Biochemist: The target is an EthD family reductase from Sphingomonadales, possibly just one domain of it: MATISVIYPQGEQAEFDFEYYQSQHLPLLTQRWGPMLAGVEALRGTATPDGREAPYLAIALLRFTSIEALKAATGGEHAAEIFADIPKFTNVRPIVQINEQVPYPARPRGLSA

The starting minibinder is: NMKKLTKEERKILEEIQDNLEEIYEILERIKGRNPELWTEELEILMDIVFQEAFKVSKRLREDQ

Modelled complex:
């Protein structure tokens, strides 16, 4: 599985319209890229564990069914439309990267806990 | 607080929003195709276009 992370850093002048993001941007993304997506997680930053301002306003994880699906989506006709929608809800240019899952071993356990 | 937009003014701002979006898409495409030729000045231009697109979008949103 290939994942794109889209991270919006906090800043003194940062503005982020979560209503548009939820009601317009995320539906646009899933409508255009839906056949290639395995899942979307969108997270709103609320605070650090010690109660300070969250360093990231929002984080989205876009899971694609394969690296080929990710390449088709980002290199396809809809990528520019999706990224150009961002200024409609925020003045923060996101940090974007491609990720792969880090596997970890499952512990052997019996069927009873 | 800004004065409410007339129908004509709102249409013009929507056209500006669409044009700024297109300019941003062009700059993204240039950067993606020519990373070794991309300059700091082009990156600054791209950011200015992004910020102006946000301001126009915010003005349109607040008028509703």
């Amino acid at each position: 599985m290939a994942t794109i992370s889209v991270i919006y850093p906090q800043g003194e002048q940062a503005e982020f319209d979560f209503e548009y993001y939820q009601s317009q941007h995320l539906p646009l993304l899933t409508q255009r890229w839906g056949p290639m997506l395995a899942g979307v997680e969108a997270l709103r930053g609320t605070a650090t564990p010690d109660g300070r301002e969250a360093p990231y306003l929002a984080i989205a994880l876009l899971r694609f069914t394969s690296i080929e699906a990710l390449k088709a989506a980002t290199g396809g006709e809809h990528a520019a439309e999706i990224f150009a929608d961002i200024p409609k809800f925020t003045n923060v240019r996101p940090i974007v990267q491609i990720n792969e899952q880090v596997p970890y071993p499952a512990r052997p356990r019996g069927l009873s806990a | 607080n800004m004065k409410k937009l007339t129908k004509e003014e709102r249409k013009i701002l929507e056209e500006i929003q669409d044009n700024l979006e297109e300019i941003y898409e062009i700059l993204e495409r240039i950067k993606g195709r020519n990373p070794e030729l991309w300059t700091e000045e082009l990156e600054i231009l791209m950011d200015i276009v992004f910020q102006e697109a946000f301001k126009v979008s915010k003005r349109l949103r607040e008028d509703q």

Structural biologist: Every structure and effect on binding here is a computational prediction, not a measurement.

Biochemist: Binder M46 rests against target R93, and binder K58 forms a salt bridge with target E15. Are M46K and K58L together predicted to weaken binding?

Structural biologist: Yes, they are. K46 puts a positive charge beside R93, and L58 only grazes E15. Repulsion or the lost bridge could be responsible, and the starting design remains the running best.

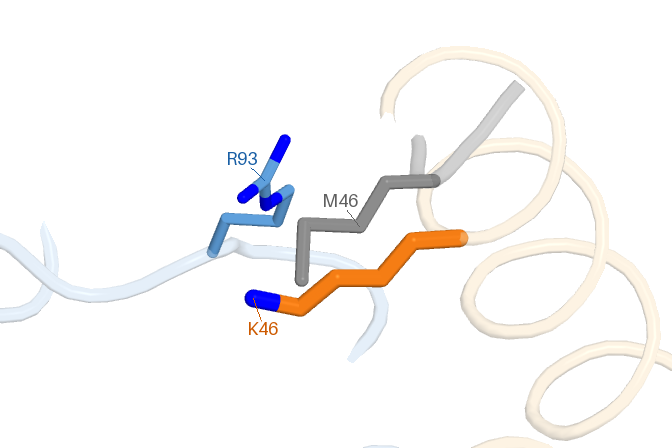
M46K beside target R93, with the old side chain gray, the new one orange and the target's residues blue. The close-ups each come from a single predicted structure, whose polar contacts are dashed; the description keeps to bonds found in a majority of the models.

Biochemist: Binder D47 pairs with target R93, while F54 lies against target E15, P87, F89, T90 and N91. Are D47Y and F54T expected to increase affinity?

Structural biologist: No, a large decrease is expected. This mutant cannot be placed reliably on the target, so its contacts are unknown. Losing the charge, the ring or both may explain it.

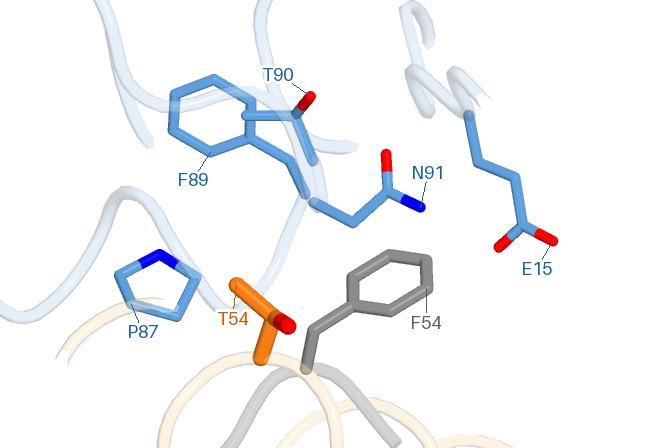
F54T with target E15, P87, F89, T90 and N91.

Biochemist: Binder E28 has no consistent contact with the target. Does E28W make the modelled binder less effective?

Structural biologist: No, far more effective. W28 settles against target A79, A80 and F83, where its broad ring probably buries exposed nonpolar surface. This mutant becomes the running best.

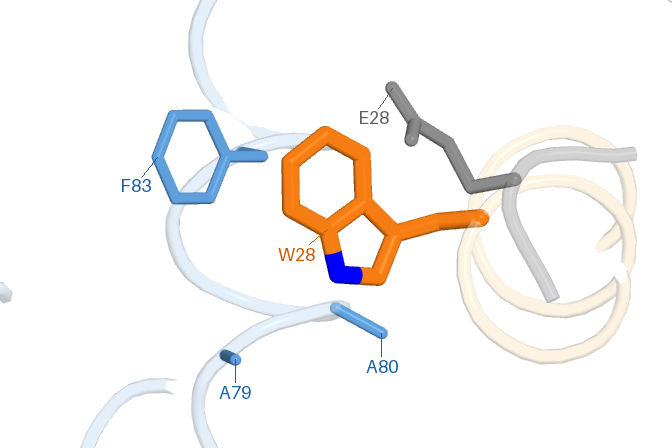
E28W with target A79, A80 and F83.

Biochemist: Binder A53 touches target P87. Does A53I weaken predicted binding?

Structural biologist: No, it strengthens it. I53 still meets P87 and plausibly fills the space better. Binder F54 also gains a backbone hydrogen bond with P87, and binder E21 shifts from target A84 to K88. A53I joins E28W in the running best.

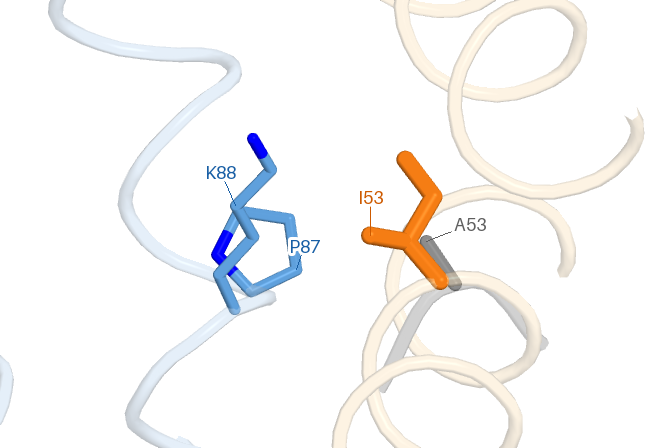
A53I with target P87 and K88.

Biochemist: Binder I16 makes no lasting target contact. Is I16L expected to raise affinity?

Structural biologist: No change is expected. Leucine also stays off the target, as one might anticipate for so conservative a swap. We keep isoleucine.

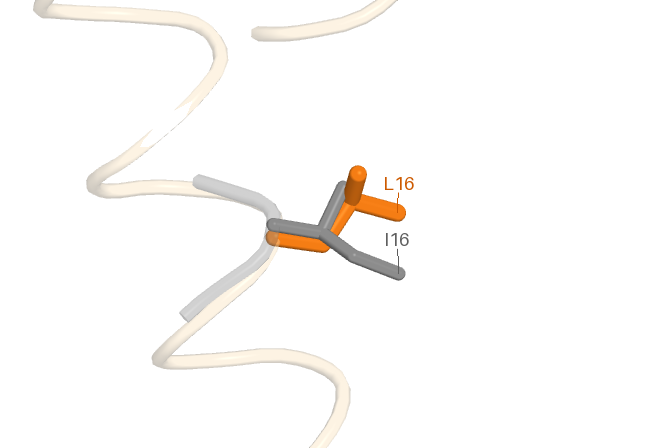
I16L, with no target residue close enough to draw.

Biochemist: Binder E25 lies along target A80, E81 and A84, and W28 touches A80 and F83. Do E25D and W28Y make the binder less effective in the predictions?

Structural biologist: Yes, far less. Y28 covers target A79, A80 and F83, but D25 reaches only A80. The shorter acid is a suspect, though the smaller ring may contribute. Neither mutation is kept.

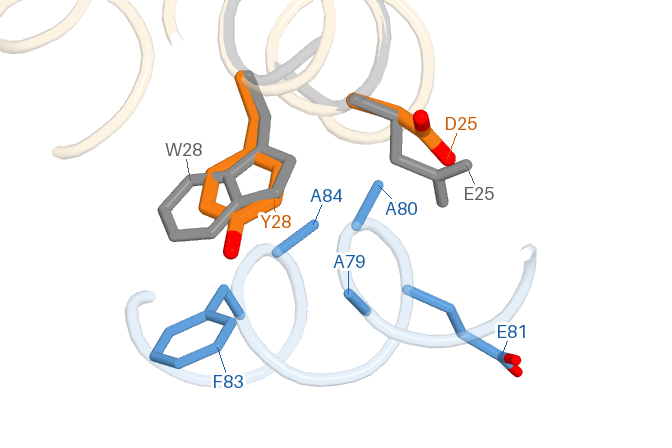
W28Y and E25D with target A79, A80, E81, F83 and A84.

Biochemist: Binder R33 has no stable target contact in the running best. Is R33F predicted to weaken binding?

Structural biologist: No, binding looks unaffected. The ring finds no lasting partner either, so it apparently has nothing to bury. Arginine stays.

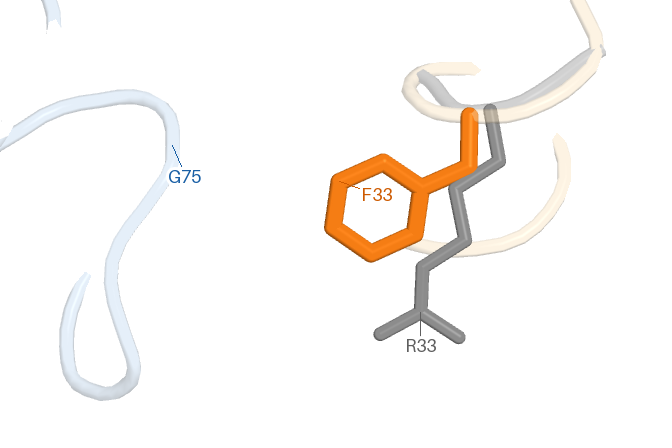
R33F near target G75.

Biochemist: Binder E21 forms a salt bridge with target K88, and E25 spans target A80, E81 and A84. Should we expect higher affinity from E21L with E25K?

Structural biologist: No, about the same. L21 touches A84 and K88, and K25 keeps the glutamate's contacts despite the opposite charge. Reach may matter more than charge at 25, although the mutations could offset each other. The running best is unchanged.

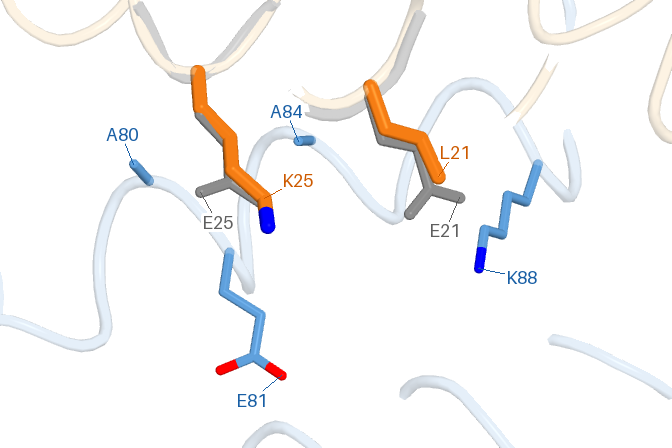
E25K and E21L with target A80, E81, A84 and K88.

Biochemist: Starting from that same binder glutamate, does E25Y alone make the modelled binder less effective?

Structural biologist: Yes, much less. Tyrosine keeps target A80 but loses E81 and A84, as aspartate does. A long, flexible chain seems to follow this target helix better than a short one or a rigid ring. E25 stays.

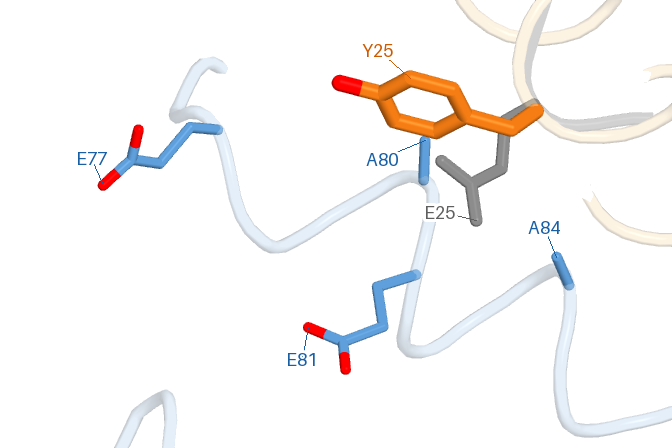
E25Y with target E77, A80, E81 and A84.

Biochemist: Binder E25 still spans that helix, and K58 pairs with target E15. Do E25D and K58E weaken predicted binding?

Structural biologist: Yes, greatly. D25 again touches only target A80, and E58 turns an attraction to E15 into a likely repulsion. Their shares cannot be separated, and both are dropped.

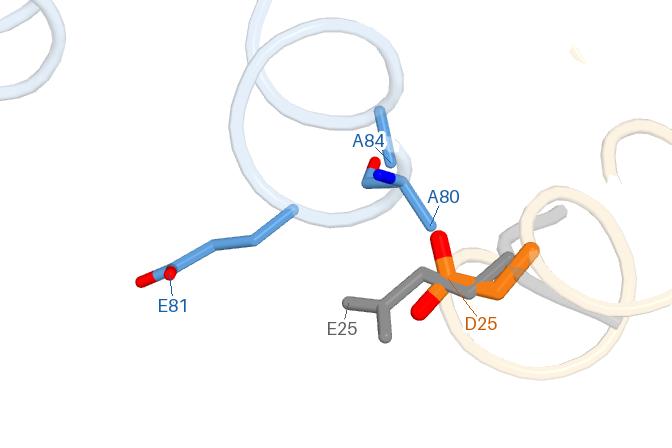
E25D with target A80, E81 and A84.

Biochemist: Binder D47 makes a salt bridge with target R93. Is D47E expected to increase affinity?

Structural biologist: No change is expected. Glutamate keeps the bridge, presumably because the flexible arginine accommodates either length. We retain D47.

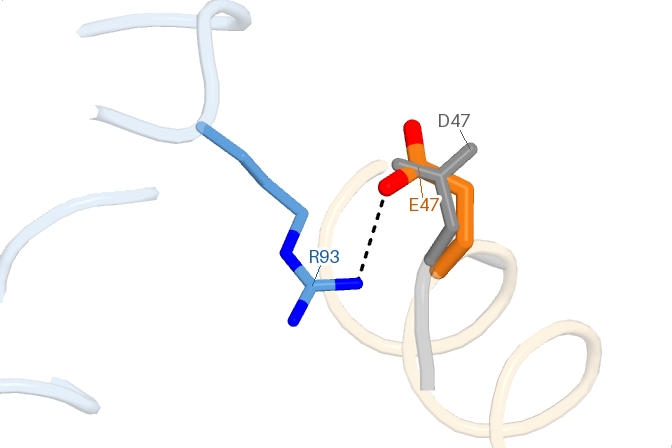
D47E with target R93.

Biochemist: Binder M46 now only brushes target R93. Does M46E leave the binder less effective in the predictions?

Structural biologist: No, equally effective. E46 forms a salt bridge with R93, but binder E43 loses its own. One acid seems simply to replace another, so M46 stays.

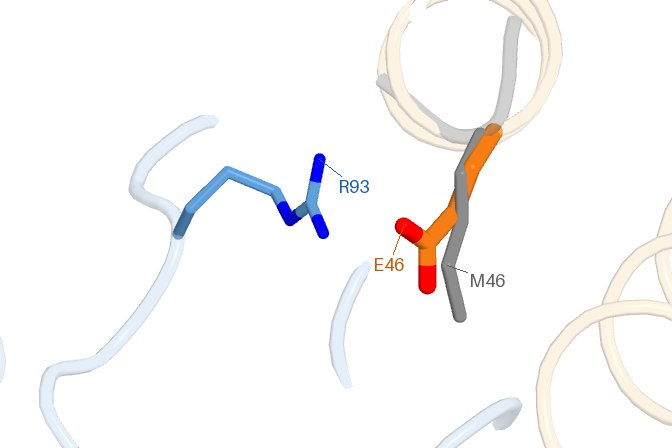
M46E with target R93.

Biochemist: Binder E21 rests on target K88 and pairs with its charge. Is E21W predicted to weaken binding?

Structural biologist: Yes, substantially, so it is set aside. W21 touches target E81, A84 and K88 and hydrogen bonds to the A84 backbone, which doesn't explain the drop. The salt bridge goes, but it also goes in the tolerated leucine mutant, so bulk may be the trouble.

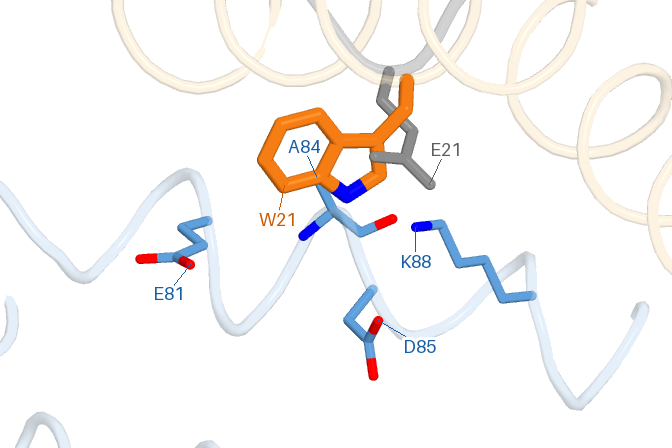
E21W with target E81, A84, D85 and K88.

Biochemist: Binder F50 sits against target I86, P87, N91, V92 and R93. Is F50I expected to improve affinity?

Structural biologist: No, a large decrease is expected. Isoleucine holds on to P87 and R93 but loses the rest. Being hydrophobic is apparently not enough, and the ring's breadth seems needed to span this patch. F50 stays.

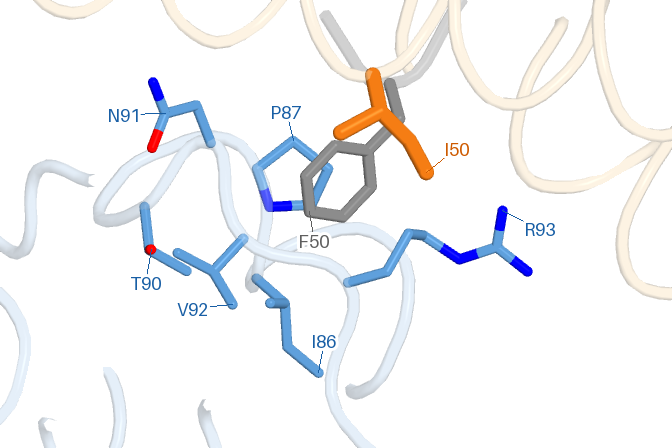
F50I with target I86, P87, T90, N91, V92 and R93.

Biochemist: Binder E21 pairs with target K88, and R29 touches target A80. Do E21T and R29E make the modelled binder less effective?

Structural biologist: No, more effective, and this mutant becomes the running best. T21 only skims target A84 and K88, while E29 still meets A80. Binder R33 now hydrogen bonds to the backbone of target T74 and G75. The helix may sit more comfortably, but neither mutation can be credited alone.

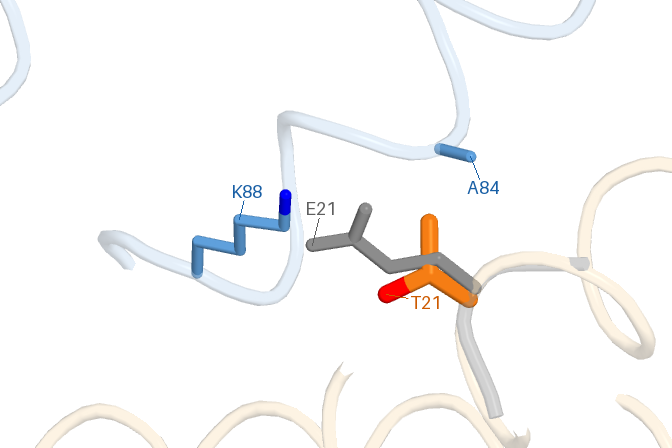
E21T with target A84 and K88.

Biochemist: Binder R33 now rests on target G75 and hydrogen bonds to the backbone from T74 to G76. Does R33Y weaken predicted binding?

Structural biologist: No, binding looks unaffected. Tyrosine keeps the G75 contact and the T74 bond. Since phenylalanine is tolerated too, the position seems permissive. We keep R33.

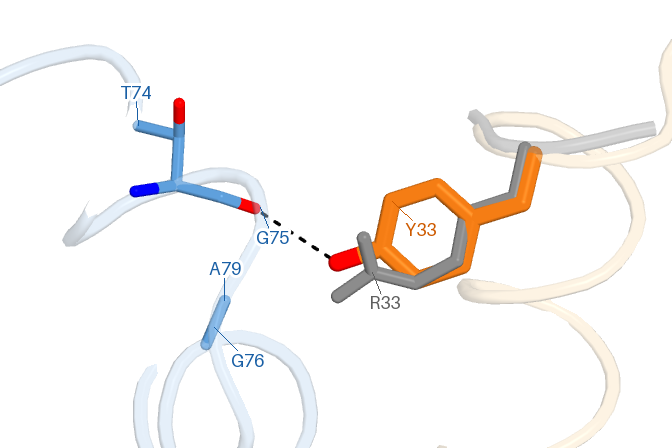
R33Y with target T74, G75, G76 and A79.

Biochemist: Binder R61 forms a salt bridge with target D17 and a hydrogen bond to the backbone of target K88. Is R61K expected to increase affinity?

Structural biologist: No change is expected. Lysine preserves both interactions, suggesting that either long, positive side chain serves. R61 stays.

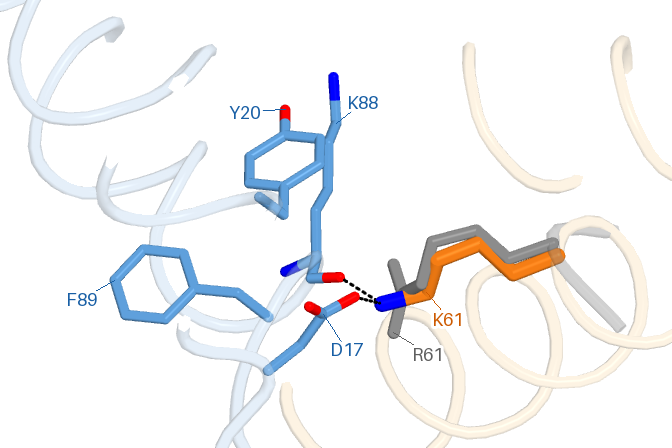
R61K with target D17, Y20, K88 and F89.

Biochemist: Which design comes out best overall?

Structural biologist: The one carrying E21T, E28W, R29E and A53I. Its modelled interface is confident, and it is predicted to bind far better than the starting design: NMKKLTKEERKILEEIQDNLTEIYEILWEIKGRNPELWTEELEILMDIVFQEIFKVSKRLREDQ

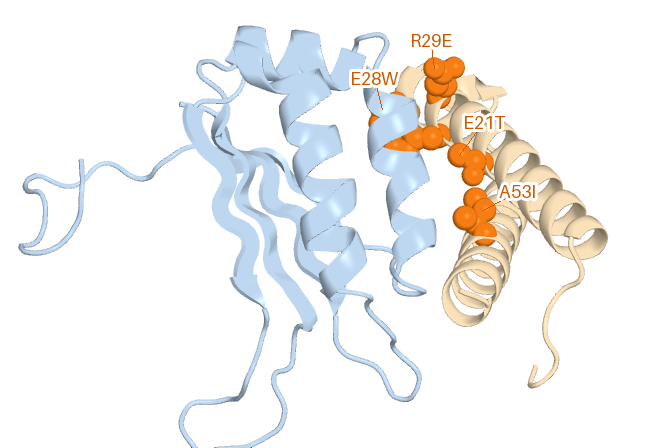
The final complex, with the target pale blue, the binder pale orange and the side chains that differ from the start as orange spheres.

Biochemist: So what does this target want from a binder?

Structural biologist: The predictions favor nonpolar side chains that fit its surface. On the binder's first helix, that means tryptophan at 28 against target A79, A80 and F83. On the second, it means phenylalanine at 50 across target I86, P87 and N91 to R93, and isoleucine at 53 on P87. F54 also makes broad contact, though it is never changed alone.

Around these, they favor a long, flexible side chain at binder 25, and T21 together with E29. The best design offers acids at 43 and 47 to target R93, and positive residues at 58 and 61 to target E15 and D17. Another acid near R93 brings no predicted gain, and binder positions 16 and 33 look tolerant.

They argue against tryptophan at 21, tyrosine at 25 and isoleucine at 50. Aspartate at 25 and like charges facing target R93 or E15 also look unfavorable, though that evidence comes only from paired mutations.